The target, a GDSL esterase/lipase from a flowering plant (Mesangiospermae): MGEIGGNDYNHAFDSGRNIEEIQSFVPPVINAIGSAINEFIELGAVTLMVPGNFPIGCLPTYLTNFMSSNKEAYDPETGCLIWLNEFAMYHNDMLQIELNRIKKLRPYATIIYADYYNAAMSFFRSPIEYGFSGGALTACCGAGGPYNFDPSVECGYPASTACDDPSSHASWDGLHMTEAAYRWIAKGLLQGPYTVPPINTSSCVSLPVISTQSSKRKRGKEGGDAAELVVDGLAEDGEVFFDADGRAVIV

The starting binder, a nanobody (VHH): EVQLVESGGGLVQPGGSLRLSCAASGFRFSYQLMSWVRQAPGKGLEWVAVISIDTDYTDYVDSVKGRFTISRDNAKKSLYLQMNSLRAEDTAVYYCARGFFLITEEGNEPIVRGQGTLVTVSS

In silico complex, binder last:
């Protein structure tokens, strides 16, 4: 079985497996994340930020691939697919259990849970207030359909089009967020209630680098001067943050 | 609409037992981890126990390990807490909650929970 971390459940969903089978992948994925965290601590990391899963029921690729004629499948507030967001919550619950276990075993390490799910849900519930006038569920770059995501046409190919202003959209290509959306998530983590325990950034002069470490298809990267750690044996879909001492944290 | 309704609380003497129940509706109960949390008089919320969707994993706060048992019935959409060897410090309102979360003063909100059931342990 391959390792699945962060948004890497895409391969399992693409294979047409039922939800119960995909849920069975969560424990091995959490074990792989836990092993990576322990490896970083053994390499000298003292503070790690570990992101939760995104609300995948709000992503154009998932909304398109799992489109339902049953209107009750959708959250009336956001238009997101309920069962896919329930899956993300299951992953996030299991992750927090593992993080709590590691905290007990490694009391000298600081492990911070980054609640990407709720940081992102803040703008999916109120997209206009966050500047997403082009829609929260519509990809900026795509080739049609109700969410501007066509699985047969990759962003950047001739049949695809990009919106005039990517900052007006939460989704770049239906799977990846725009820079504007990632900046809102980062703000919610650093200044809002979306980390456990909370981060006090007033004593840290180096802003965390919001790097869109993604599949090798992603371009358009916001970077800082921070060092980067790569976790062997895991998918390259994690975010890189840096603590006040300049140590990289990845999950 | 998500609804969680707790029952089974009451007055009990130290060393006694109670069994709490929670009826869930409005969400896919079998897809969610479930927890019990409690709030002692004048105190904040405290996580008590969690159970996984397939019941293979349970965990408890240290002060109740060996005395409390969490269980669930996915077909009945019900969560249970068997409380044995009760102590005065177990006096609290007990809440059934959806999910697991690390409770801090800033991180324990919002919690999807019911109205609670009062457990009073007193001679």
């Amino acid at each position: 079985m391959g390792e699945i971390g962060g948004n890497d459940y895409n391969h399992a969903f693409d294979s047409g497996r039922n939800i119960e089978e995909i849920q069975s992948f969560v424990p091995p994925v959490i074990n792989a994340i836990g092993s990576a965290i322990n490896e970083f601590i053994e390499l000298g990391a003292v503070t790690l930020m570990v992101p939760g899963n995104f609300p995948i029921g709000c992503l154009p690729t998932y909304l398109t691939n799992f489109m339902s004629s049953n209107k009750e499948a959708y959250d009336p507030e956001t238009g997101c697919l309920i069962w896919l967001n329930e899956f993300a919550m299951y992953h996030n619950d299991m992750l927090q259990i593992e993080l709590n276990r590691i905290k007990k075993l490694r009391p000298y390490a600081t492990i911070i849970y980054a609640d990407y799910y709720n940081a992102a849900m803040s703008f999916f519930r109120s997209p206009i207030e966050y500047g997403f006038s082009g829609g929260a569920l519509t990809a900026c770059c795509g080739a049609g359909g109700p969410y501007n995501f066509d699985p047969s046409v990759e962003c950047g190919y001739p049949a695809s089009t990009a919106c005039d202003d990517p900052s007006s959209h939460a989704s770049w290509d239906g799977l990846h967020m725009t820079e504007a959306a990632y900046r809102w998530i980062a703000k919610g983590l650093l200044q809002g209630p979306y980390t456990v325990p909370p981060i006090n950034t007033s004593s840290c002069v180096s802003l965390p680098v919001i790097s869109t470490q993604s599949s090798k298809r992603k371009r358009g990267k916001e970077g800082g001067d921070a060092a980067e750690l790569v976790v062997d044996g895991l998918a390259e879909d994690g975010e890189v943050f840096f603590d006040a001492d300049g140590r990289a944290v990845i999950v | 609409e998500v609804q969680l309704v707790e029952s089974g609380g009451g007055l009990v003497q130290p060393g006694g037992s109670l069994r709490l129940s929670c009826a869930a509706s409005g969400f896919r109960f079998s897809y969610q981890l479930m927890s019990w949390v409690r709030q002692a008089p004048g105190k904040g919320l405290e996580w008590v126990a969690v159970i996984s969707i397939d019941t293979d994993y349970t965990d408890y706060v240290d002060s109740v390990k060996g005395r409390f048992t969490i269980s669930r019935d996915n077909a009945k959409k019900s969560l249970y807490l068997q409380m044995n060897s009760l102590r005065a410090e177990d006096t609290a309102v007990y809440y059934c909650a959806r999910g697991f979360f690390l409770i801090t003063e800033e991180g324990n909100e919002p919690i999807v929970r019911g109205q609670g059931t009062l457990v009073t342990v007193s001679s």

The site lay mainly along a target helix that displayed Tyr90, Met94 and Ile97 beside the acidic Glu86 and Asp93, with Lys103 and Lys104 farther along. All three nanobody CDRs reached this helix at the start; CDR1 also met target Ile19 and Glu20, and CDR3 a loop around target Val196. Residues are numbered sequentially along each chain, not by an antibody scheme. All structures and effects on binding were computed rather than measured.

The first replacement, Arg28→Thr in CDR1, removed a side chain that lay against target Trp83 and formed a salt bridge with target Glu86. It was predicted to favor complex formation, and the variant became the running best. Thr28 hydrogen-bonded to Glu86 through both side chain and backbone, while binder Tyr31 gained contact with Glu86 and lost a hydrogen bond to target Glu20. A short hydroxyl side chain may have let the loop settle closer to the helix.

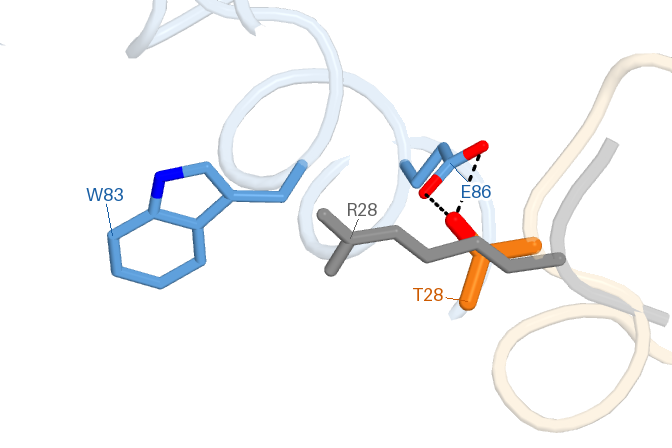
Arg28→Thr beside target Trp83 and Glu86, with the old side chain in gray, the new one in orange and target residues in blue. Here and below, any dashes link polar atoms that lie close in one sampled model; the text goes by what most predictions agree on, which may be fewer bonds.

Tyr31→His in CDR1 was paired with Arg98→Val in CDR3. The tyrosine had rested on target Ile19 and Glu86, and the arginine had grazed target Met89. Together the changes greatly decreased the binder's predicted affinity. The complex could not be placed reliably, so no contacts explained the loss, and neither replacement could be blamed alone.

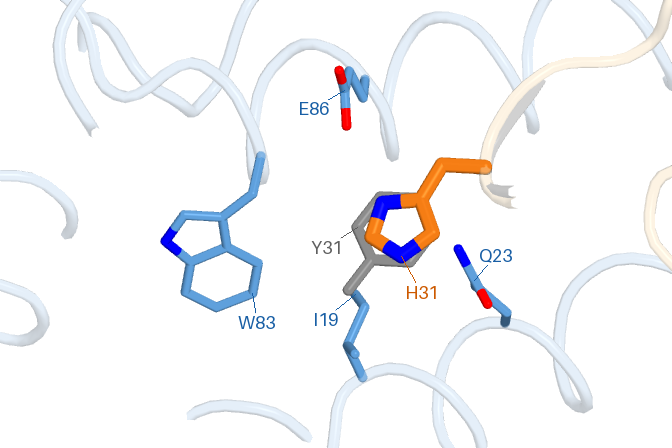
Tyr31→His near target Ile19, Gln23, Trp83 and Glu86.

Leu33→Ile in CDR1 came with Glu105→His in CDR3. Leu33 had sat against target Tyr90, Asp93 and Met94, whereas Glu105 had no lasting partner. The variant was expected to bind less strongly than the running best. Ile33 kept the same neighbors, and His105 only brushed target Asp115 and Val196, so the contacts offered no clear explanation.

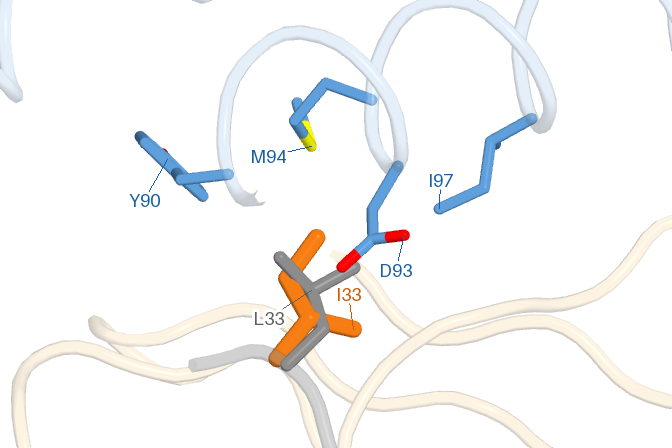
Leu33→Ile among target Tyr90, Asp93, Met94 and Ile97.

Gly99→His and Asn108→Tyr both enlarged CDR3 residues. The glycine had lightly touched target Asp93, and the asparagine target Pro193 and Val196. In the calculation, the pair strongly disfavored complex formation, and no dependable arrangement emerged. There may have been too little room for one of the new rings.

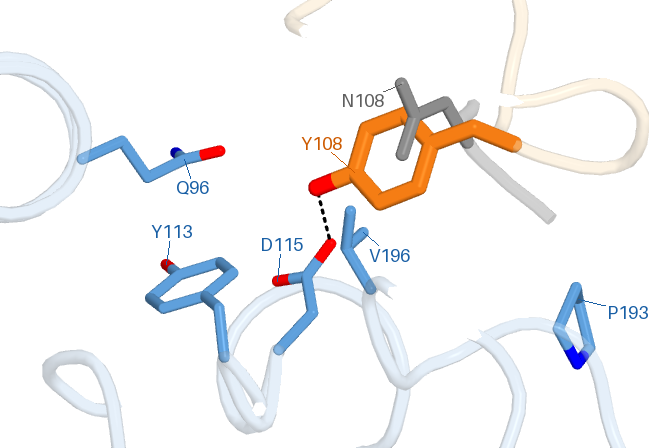
Asn108→Tyr with target Gln96, Tyr113, Asp115, Pro193 and Val196.

Phe100→Trp altered a CDR3 residue that leaned on target Gln96 and Ile97 and made a backbone hydrogen bond to target Asp93. The change sharply lowered the computed affinity, leaving the binder's position uncertain. The larger indole perhaps could not fit where the backbone ran so close to the helix.

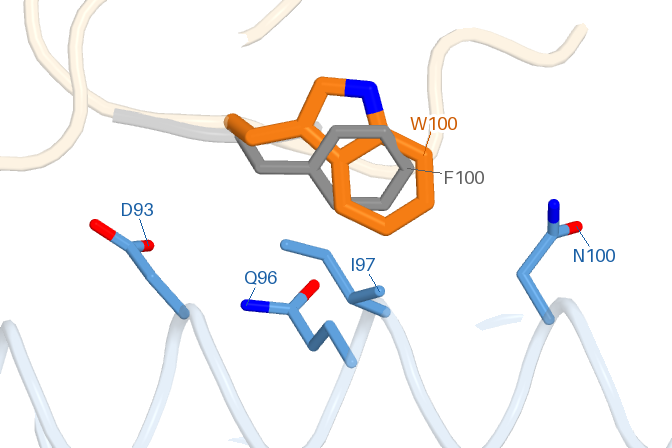
Phe100→Trp beside target Asp93, Gln96, Ile97 and Asn100.

Tyr57→Arg exchanged a CDR2 ring that had lain against target Ile97. This variant was predicted to bind less strongly. The arginine contacted target Met94 instead, and a flexible, charged chain was probably a poorer cover for this nonpolar patch than a flat ring.

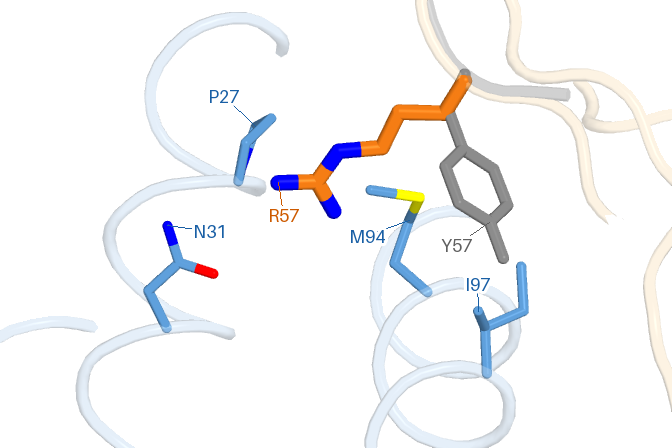
Tyr57→Arg with target Pro27, Asn31, Met94 and Ile97.

Phe100→Met was combined with Glu106→Leu, changing both the ring on target Gln96 and Ile97 and a CDR3 glutamate that skimmed target Pro198. As modelled, the combination heavily disfavored complex formation. No trustworthy structure resulted, and the effects of the two replacements could not be separated.

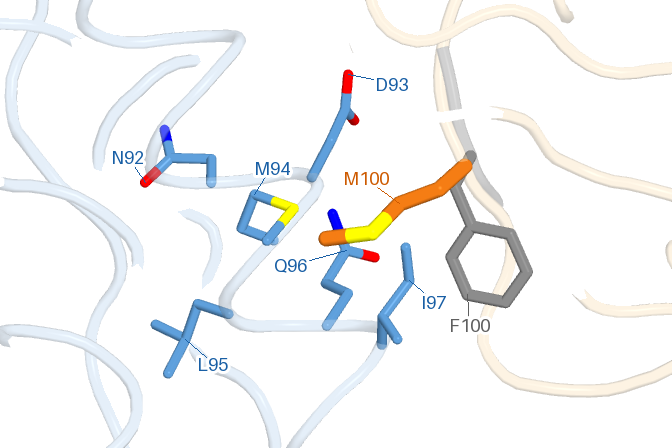
Phe100→Met, with the variant laid onto the earlier design's pose, beside target residues Asn92 through Ile97.

Phe100→Val, made alone, put a small branched side chain in place of the same ring beside target Asp93, Gln96 and Ile97. It increased the predicted affinity and joined Thr28 in the running best. Val100 kept the backbone hydrogen bond and fitted against Asp93 and Ile97. Nearby, binder Leu102 traded target Val196 for Ile97, and binder Ile103 reached target Gln96 and Asn100. Set beside the tryptophan result, this suggested that a compact residue let CDR3 lie more snugly along the helix.

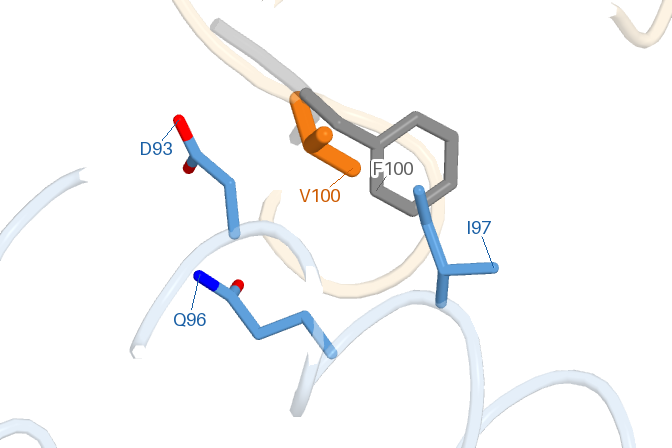
Phe100→Val beside target Asp93, Gln96 and Ile97.

Leu102→Arg placed a charge where the CDR3 leucine had touched target Ile97 and Asn100. The variant was computed to bind less strongly than the running best. Arg102 formed a salt bridge with target Asp115, hydrogen-bonded to target Gln96 and met target Val196, which binder Ile103 no longer contacted. The new polar interactions apparently did not repay the lost nonpolar contacts and the cost of taking water from a charged group.

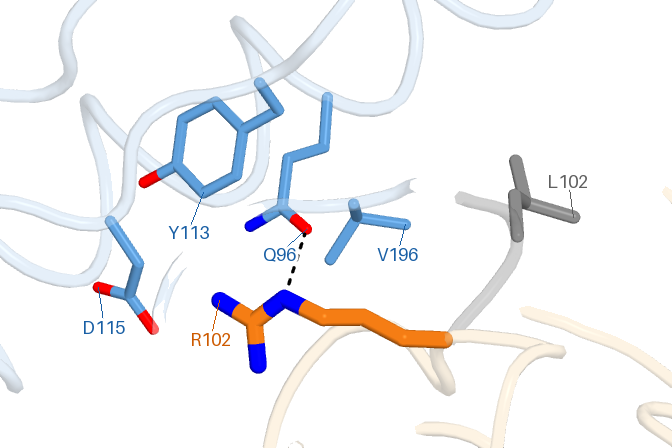
Leu102→Arg, with the old binder laid onto the new pose, near target Gln96, Tyr113, Asp115 and Val196.

Gln32→Ala and Leu33→Phe changed adjacent CDR1 residues. Gln32 had touched target Met89 and hydrogen-bonded to the backbone of target Glu86; Leu33 had covered target Tyr90, Asp93 and Met94. The pair was predicted to favor complex formation, and both were carried forward. Ala32 made no persistent contact, but Phe33 kept the leucine's partners and added target Ile97. Elsewhere, binder Tyr31 regained its bond to target Glu20, binder Asp59 paired with target Lys104, and binder Ile103 left target Asn100. Broader coverage of the nonpolar patch was a plausible cause, although neither replacement was tested alone.

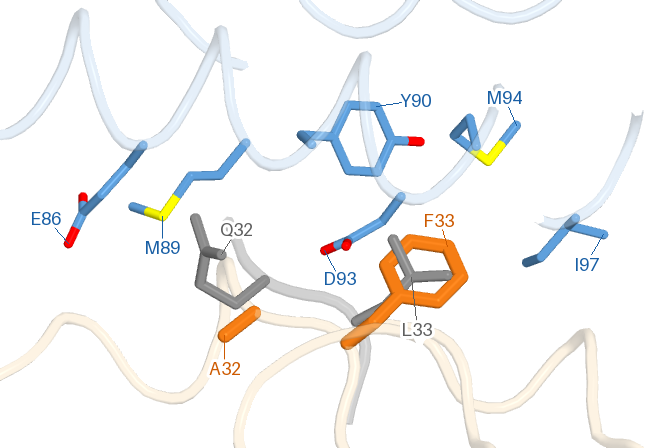
Gln32→Ala and Leu33→Phe along target Glu86, Met89, Tyr90, Asp93, Met94 and Ile97.

Gly99→Ile added a branched side chain where the glycine had just reached target Asp93. The change greatly decreased the modelled affinity, and no binding geometry could be assigned with confidence. Since the earlier variant containing His99 had fared similarly, this position probably required glycine's small size or backbone freedom.

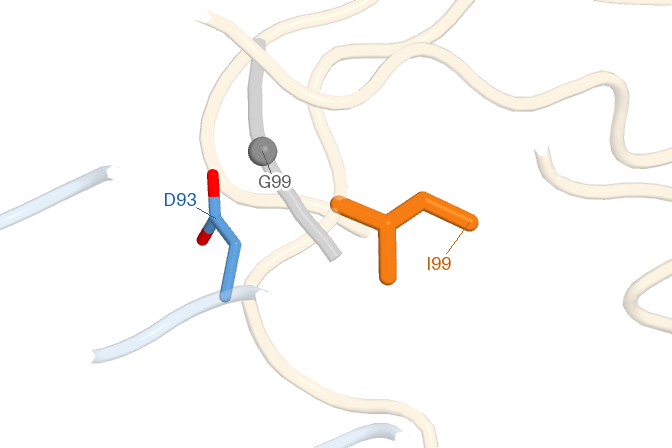
Gly99→Ile next to target Asp93.

Asp59→Trp replaced the CDR2 carboxylate that formed a salt bridge with target Lys104. The variant was expected to bind far less strongly. Trp59 made only glancing contact with the lysine. Binder Val100 and Ile103 gained backbone hydrogen bonds to target Gln96 and Lys103, respectively, but these seemingly could not offset the loss of the charge pair.

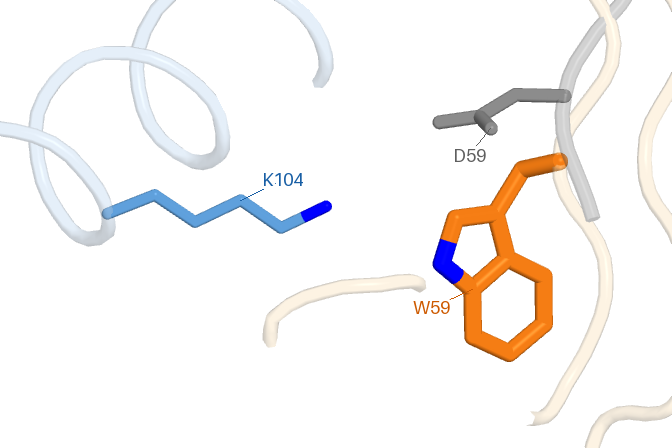
Asp59→Trp next to target Lys104.

Tyr31→Trp was made together with Glu106→Gly. The tyrosine had rested on target Ile19 and hydrogen-bonded to target Glu20, while the glutamate had hardly reached target Pro198. By prediction the replacements favored complex formation, and both entered the running best. The binder shifted on the target, with Trp31 giving up the hydrogen bond and spreading across target Ile19, Gln23, Glu86 and Phe87; Gly106 had no regular partner. The indole likely filled the space between the helices more fully, though a more flexible CDR3 may also have contributed.

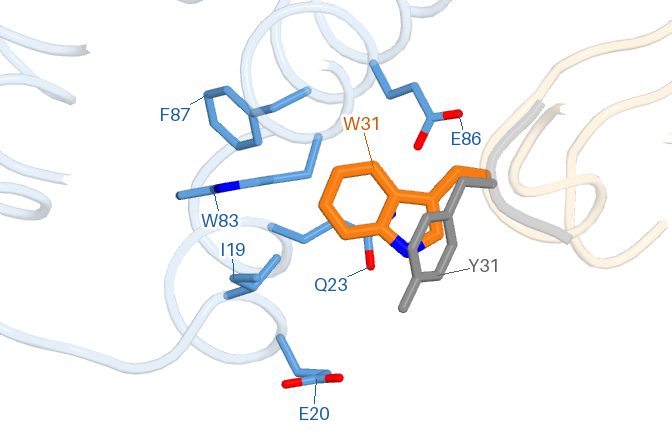
Tyr31→Trp among target Ile19, Glu20, Gln23, Trp83, Glu86 and Phe87.

Arg98→His and Glu105→Ile replaced two charged CDR3 residues. In the shifted running best, Arg98 formed a salt bridge with target Glu86 and lay on target Met89, and Glu105 paired with target Lys103. The changes markedly decreased the predicted affinity. His98 retained only Met89, Ile105 had no stable contact, and the binder moved again. Binder Ile103 picked up target Gln96 and Leu99, and binder Thr104 target Tyr113, but the loss of the salt bridges probably outweighed these gains. The share of each replacement remained unknown.

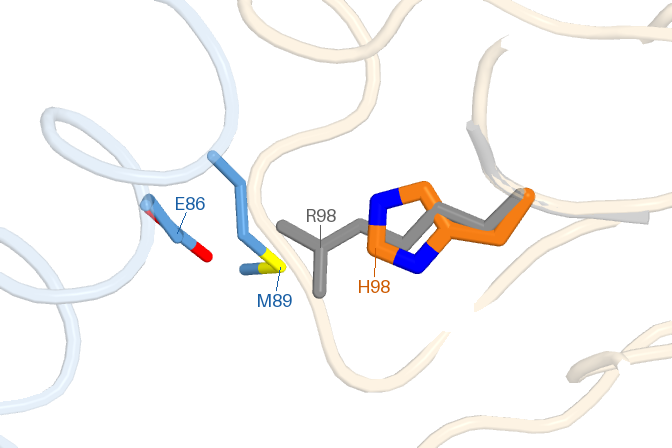
Arg98→His beside target Glu86 and Met89.

The best design overall carried Arg28→Thr, Tyr31→Trp, Gln32→Ala, Leu33→Phe, Phe100→Val and Glu106→Gly. It was predicted to bind far more strongly than the starting nanobody, with a confidently modelled interface.

Its sequence: EVQLVESGGGLVQPGGSLRLSCAASGFTFSWAFMSWVRQAPGKGLEWVAVISIDTDYTDYVDSVKGRFTISRDNAKKSLYLQMNSLRAEDTAVYYCARGVFLITEGGNEPIVRGQGTLVTVSS

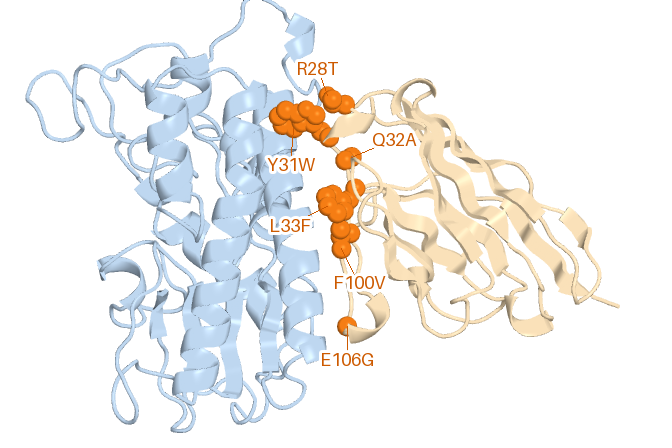
The whole final complex, with the target in pale blue, the binder in pale orange and side chains that differ from the start as orange spheres.

Taken together, the predictions favored a binder that covered the target's Tyr90, Met94 and Ile97 patch with aromatic and aliphatic side chains, here Phe33, Ile53 and Tyr57. They preferred a compact valine at binder position 100, its backbone bonded to target Asp93, and a short hydrogen-bonding residue at position 28 beside target Glu86. A broad ring at position 31 appeared to suit the space between target Ile19 and Phe87, although Trp31, like Phe33, was assessed only in a pair. Around this core they favored complementary charges, with binder Asp59, Arg98 and Glu105 opposite target Lys104, Glu86 and Lys103, respectively. They disfavored variants that broke those pairs, put a bulky residue in place of binder Gly99, enlarged position 100 to tryptophan, or substituted arginine for binder Tyr57 or Leu102.